Researcher: The target is a tail assembly chaperone from the Terrabacteria group.

Target sequence: MLKKDIEIDGKLVPFRASATIPRLYRAQFKRDIFKDLLKLERSIQSNDEESSELPIDDLEMFENVAYIMAKHADPKQPGTPEDWLDQFDTFSIYSILPQILDLWNLNTYTESESKKKQDQAAGK

Starting minibinder: NDREFQRAILIFLTFKVAKRVLREVKEKEKDVKIAIEKLKDLIKFLENMIKDYPSKKLENVLKEVKEELKEVEKLQ

Modeller: All structures and binding effects here are computed, not measured, and may be mistaken.

Researcher: What happens with binder Ile9 to Tyr, Arg20 to Phe and Phe45 to Tyr?

Modeller: On the target, Ile9 touches Ile44 and Leu101, Arg20 meets Leu59 and hydrogen-bonds to Tyr94, and Phe45 rests against Phe91 and Tyr94. Together the mutations are predicted to weaken binding. Tyr9 trades target Leu101 for Leu40, Phe20 loses the hydrogen bond, and Tyr45 leaves the aromatic pair for target Ser95. Any of these could contribute.

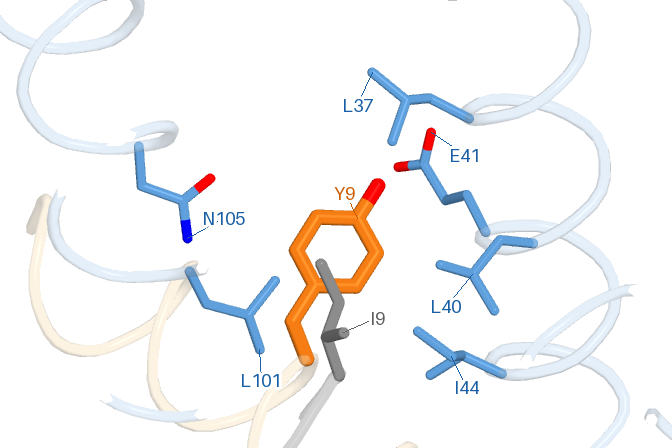
Binder Ile9 to Tyr, old side chain gray and new orange, with target residues including Leu40, Ile44 and Leu101 in blue. Here and below, any dashes link polar atoms that lie close in one sampled model; the description keeps to bonds found in a majority of the models.

Researcher: And binder Asp2 to Asn?

Modeller: Asp2 only grazes target Asn105 and Ser112. The mutation is predicted to be tolerated, without improving on the start. Asn2 hydrogen-bonds to target Asn107, perhaps too peripheral a contact to matter.

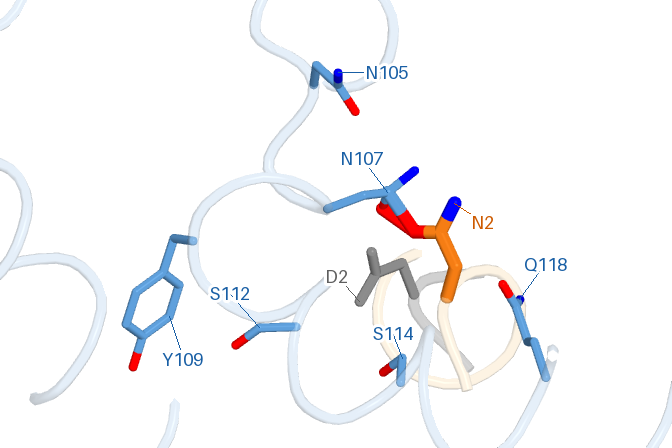
Binder Asp2 to Asn near target Asn105, Asn107 and Ser112.

Researcher: What about binder Leu10 to Ser?

Modeller: Leu10, in the first helix, nestles against target Leu97, Pro98 and Leu101. This step is predicted to be damaging. Small, polar serine hardly reaches that hydrophobic patch, probably leaving it poorly covered.

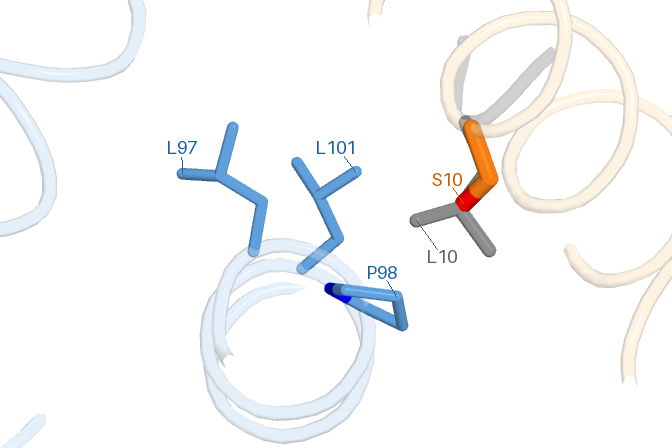
Binder Leu10 to Ser beside target Leu97, Pro98 and Leu101.

Researcher: Suppose the binder takes Gln6 to Met, Leu13 to Tyr and Phe45 to Asp.

Modeller: Gln6 touches target Leu101 and hydrogen-bonds to Asp102, Leu13 sits among target Asp58, Leu59, Phe62 and Leu97, and Phe45 covers the aromatic pair. Binding is predicted to weaken greatly. No reliable bound arrangement emerges, so crowding at 13 and a charge facing aromatic rings at 45 are only possible explanations.

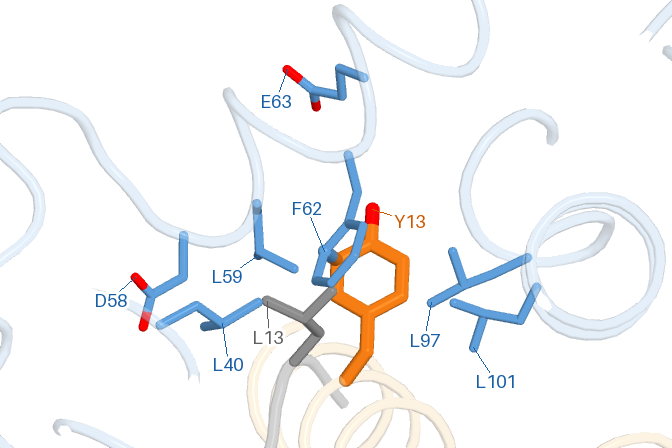
Binder Leu13 to Tyr with target Asp58, Leu59, Phe62 and Leu97.

Researcher: How does binder Asp2 to Asn fare alongside Thr14 to Tyr?

Modeller: Asp2 is peripheral, and Thr14 just brushes target Leu97. The pair is predicted to strengthen binding, giving the current lead. Asn2 skims target Asn105, and Tyr14 skims target Tyr94 and Pro98. Since Asn2 alone is neutral, tyrosine is the likelier cause, though such faint contacts explain little.

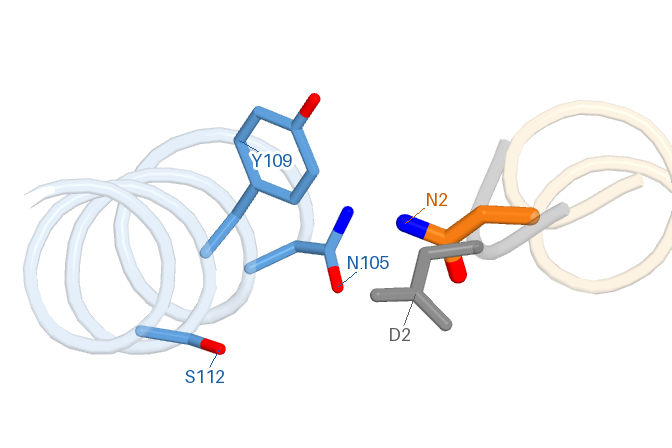
Binder Asp2 to Asn near target Asn105, Tyr109 and Ser112.

Researcher: What of binder Leu10 to Gly with Leu42 to Met?

Modeller: Leu10 covers the patch around target Pro98, while Leu42, in the second helix, touches target Phe91. The prediction is weaker binding than the current lead's. Met42 keeps its partner, but Gly10 nearly loses contact. Glycine's missing side chain and poor helix propensity are plausible causes, although this step doesn't isolate it.

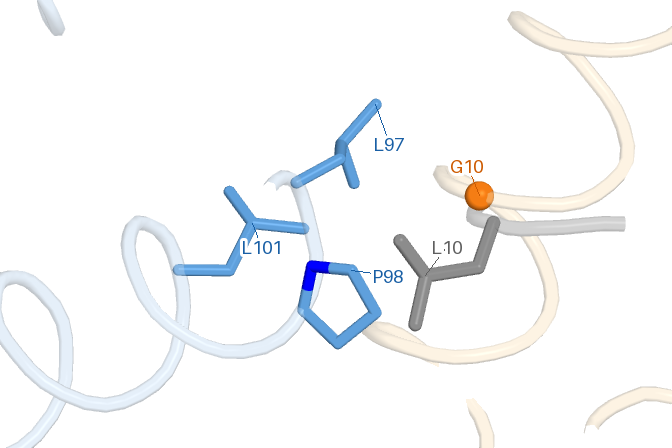
Binder Leu10 to Gly beside target Leu97, Pro98 and Leu101.

Researcher: And binder Val17 to Phe?

Modeller: Val17, in the first helix, contacts target Leu59, Phe91 and Tyr94. Phenylalanine is predicted to be advantageous and joins the current lead. It keeps those partners and adds target Thr90, while binder Tyr14 settles against target Pro98. Fuller packing seems to outweigh binder Arg20 losing its hydrogen bond to target Tyr94.

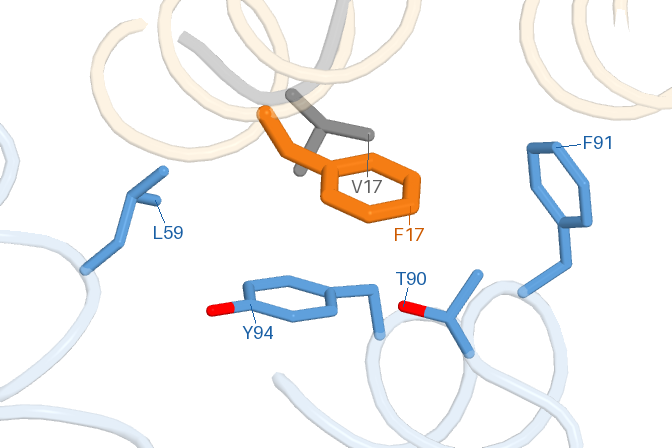
Binder Val17 to Phe among target Leu59, Thr90, Phe91 and Tyr94.

Researcher: What do Asp41 to Glu and Phe45 to Val do in the binder's second helix?

Modeller: Both original residues touch target Phe91, and Phe45 also meets target Tyr94 and Ser95. The combination is predicted to be damaging. Glu41 keeps its contact, but Val45 scarcely reaches the target, and binder Tyr14 and Tyr53 slip off target Pro98. Valine may be too short to replace the ring.

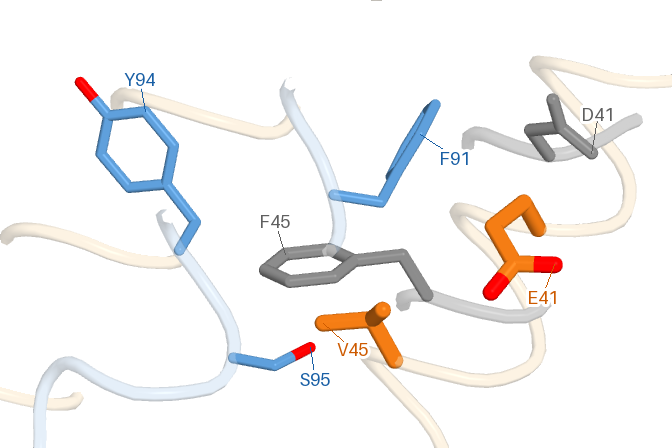
Binder Phe45 to Val and Asp41 to Glu near target Phe91, Tyr94 and Ser95.

Researcher: How about binder Phe5 to Trp with Tyr14 to Gln?

Modeller: Phe5 lies against target Glu41, and Tyr14 against target Leu97 and Pro98. Predicted binding is about unchanged, so the current lead stays. Trp5 adds target Ile44, while Gln14 has no stable partner. A gain may offset a loss, or tyrosine may be dispensable here.

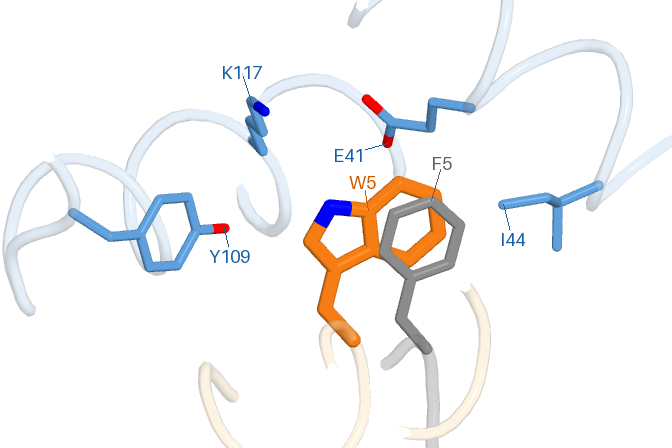
Binder Phe5 to Trp near target Glu41 and Ile44.

Researcher: And binder Arg20 to Gly with Leu42 to Phe?

Modeller: Arg20 now touches target Leu59 and forms a salt bridge with Glu63; Leu42 leans on target Phe91. This step is predicted to weaken binding sharply, leaving no trustworthy model of the complex. A lost charge pair, a looser helix or crowding at 42 could each be responsible.

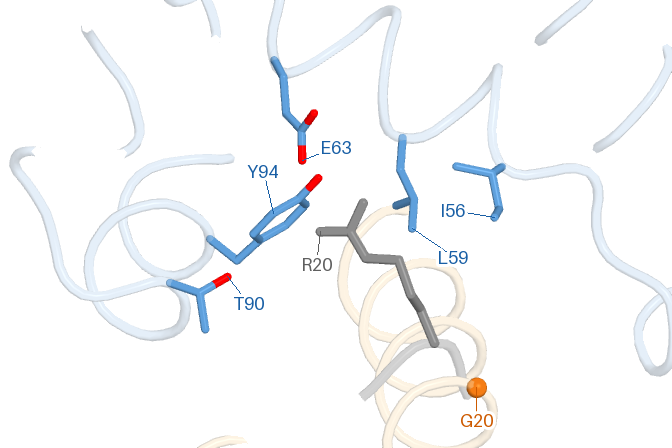
Binder Arg20 to Gly, overlaid on the earlier design's pose, near target Leu59, Glu63 and Tyr94.

Researcher: What does binder Phe12 to Met do?

Modeller: Phe12 spans target Leu40, Ser43, Ile44 and Asp58. Methionine is predicted to be tolerated, but isn't carried forward. It retains target Leu40 and Ile44, suggesting that a flexible hydrophobic chain can serve here. Binder Arg23 also gains a salt bridge to target Glu53.

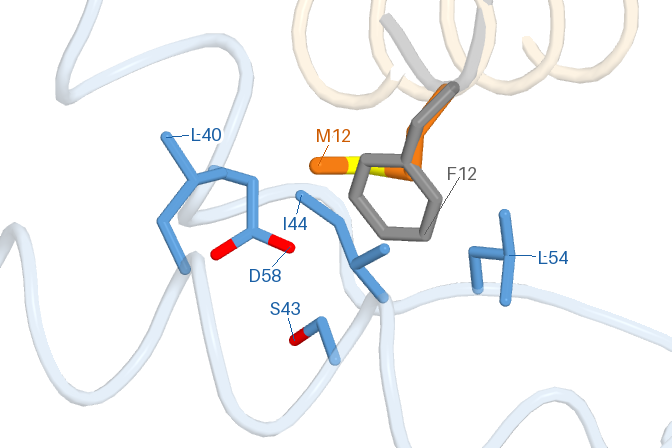
Binder Phe12 to Met among target Leu40, Ser43, Ile44 and Asp58.

Researcher: Consider binder Leu13 to Trp, Phe15 to Trp and Phe17 to Tyr.

Modeller: Leu13 touches target Asp58, Leu59 and Leu97, Phe15 has no consistent partner, and Phe17 fills the site between target Leu59 and Phe91. These mutations are predicted to be severely damaging. Yet Trp13 adds hydrophobic contacts and a hydrogen bond to target Asp58's backbone, Trp15 reaches target Glu49 and Leu54, and Tyr17 hydrogen-bonds to target Thr90. Both Trp13 and Tyr17 lose target Leu59, but the contacts don't explain so large a drop.

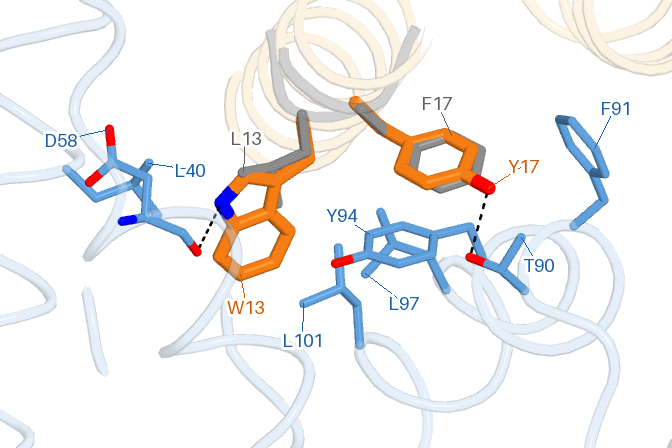
Binder Leu13 to Trp and Phe17 to Tyr with target Asp58, Thr90, Phe91 and Leu97.

Researcher: And binder Leu13 to Gln alone?

Modeller: Leu13 again starts against target Asp58, Leu59 and Leu97. Glutamine is predicted to weaken binding. It keeps target Leu97 and hydrogen-bonds to the backbone of Asp58, but loses Leu59. That bond probably doesn't repay the cost of placing a polar amide in oily surroundings.

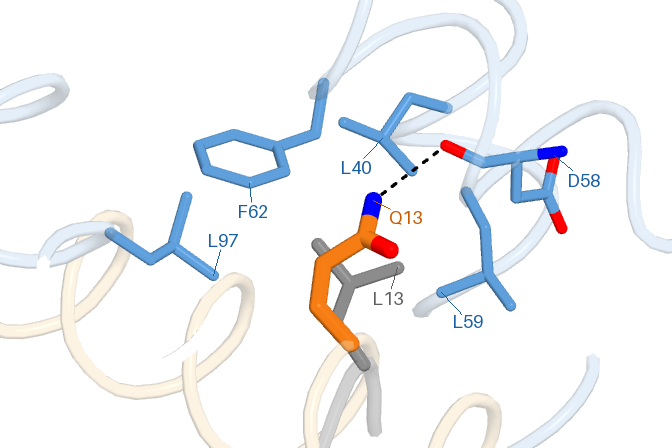
Binder Leu13 to Gln among target Asp58, Leu59 and Leu97.

Researcher: What follows from binder Phe5 to Gly, Leu10 to Ile and Asp41 to Lys?

Modeller: On the target, Phe5 touches Glu41, Leu10 the patch around Pro98, and Asp41 the ring of Phe91. The step is predicted to strengthen binding, and all three enter the current lead. Gly5 loses contact, Ile10 preserves the hydrophobic cover, and Lys41 keeps target Phe91 while forming a salt bridge with Asp89. That charge pairing is a plausible reason, but no variant isolates it.

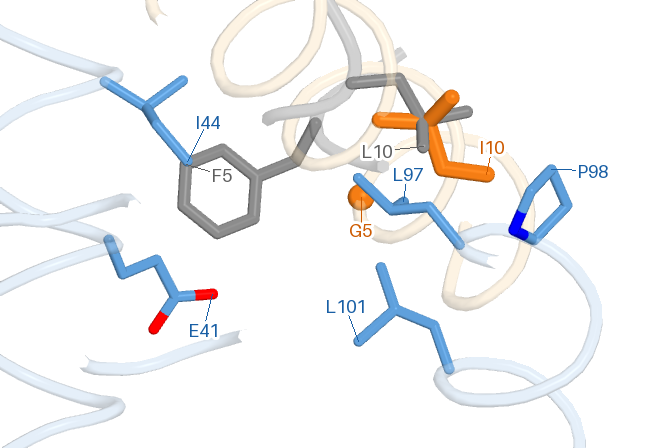
Binder Leu10 to Ile and Phe5 to Gly with target Glu41, Leu97, Pro98 and Leu101.

Researcher: How do binder Phe15 to Leu and Phe17 to Leu compare?

Modeller: Phe15 now rests on target Glu49, and Phe17 on target Leu59, Thr90, Phe91 and Tyr94. Binding is predicted to weaken. Leu15 keeps its partner, but Leu17 misses target Thr90, and binder Tyr14 shifts from target Pro98 to Tyr94. This fits a preference for phenylalanine's reach at 17, though Leu15 may contribute.

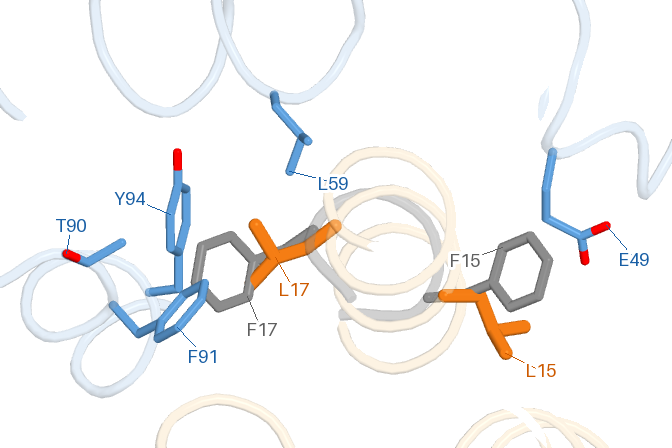
Binder Phe17 to Leu and Phe15 to Leu near target Glu49, Leu59, Thr90 and Tyr94.

Researcher: And binder Phe12 to Trp with Lys38 to Leu?

Modeller: Phe12 contacts target Leu40, Ser43, Ile44 and Asp58, while Lys38 only brushes target Phe91. The pair is predicted to be neutral, leaving the current lead in place. Trp12 trades target Leu40 for Asn47 and hydrogen-bonds to Asp58, perhaps an even exchange. Leu38 remains marginal.

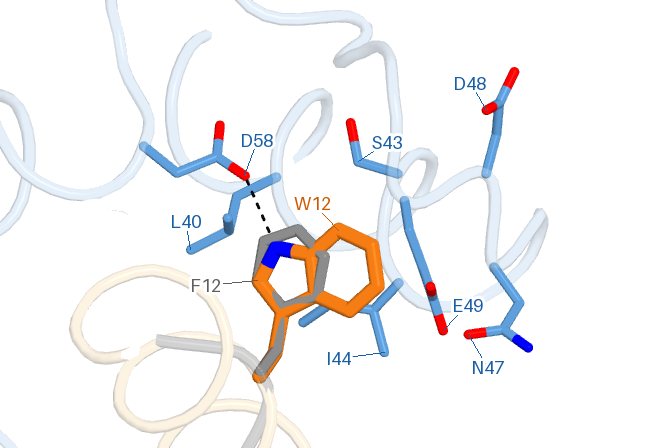
Binder Phe12 to Trp among target Ser43, Ile44, Asn47 and Asp58.

Researcher: Which design is best overall?

Modeller: It carries Asp2 to Asn, Phe5 to Gly, Leu10 to Ile, Thr14 to Tyr, Val17 to Phe and Asp41 to Lys. Its predicted binding is far better than the start's, with a confidently modelled interface.

Final sequence: NNREGQRAIIIFLYFKFAKRVLREVKEKEKDVKIAIEKLKKLIKFLENMIKDYPSKKLENVLKEVKEELKEVEKLQ

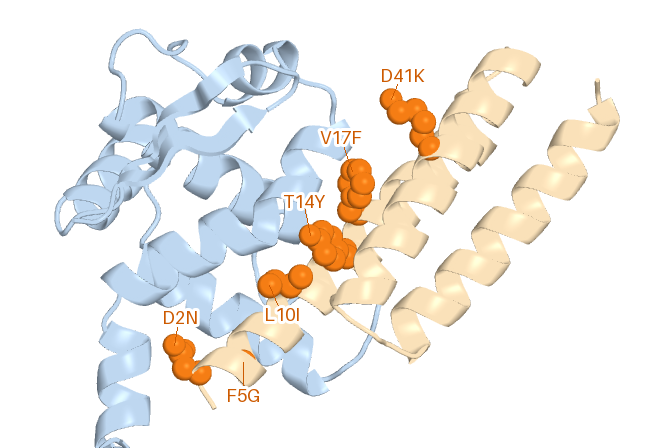
The final complex, target pale blue and binder pale orange, with side chains that differ from the start as orange spheres.

Researcher: What does this target want from a binder?

Modeller: The predictions favor a hydrophobic face on the first helix: Leu or Ile at 10 against target Leu97, Pro98 and Leu101, Leu at 13, and Phe at 17 against target Leu59, Thr90, Phe91 and Tyr94. Binder position 12 accepts Phe, Met or Trp, and Tyr14 may help. From the second helix, Leu42 and Phe45 cover target Phe91.

Around that core, the favored design pairs binder Lys16, Arg20, Lys41 and Lys57 with target Asp58, Glu63, Asp89 and Glu49, respectively. The predictions argue against a small polar residue at 10 or a polar one at 13. Less certainly, because the mutations come in groups, they also discourage bulky rings at 13, glycine at 10, and replacing Arg20 or Phe45.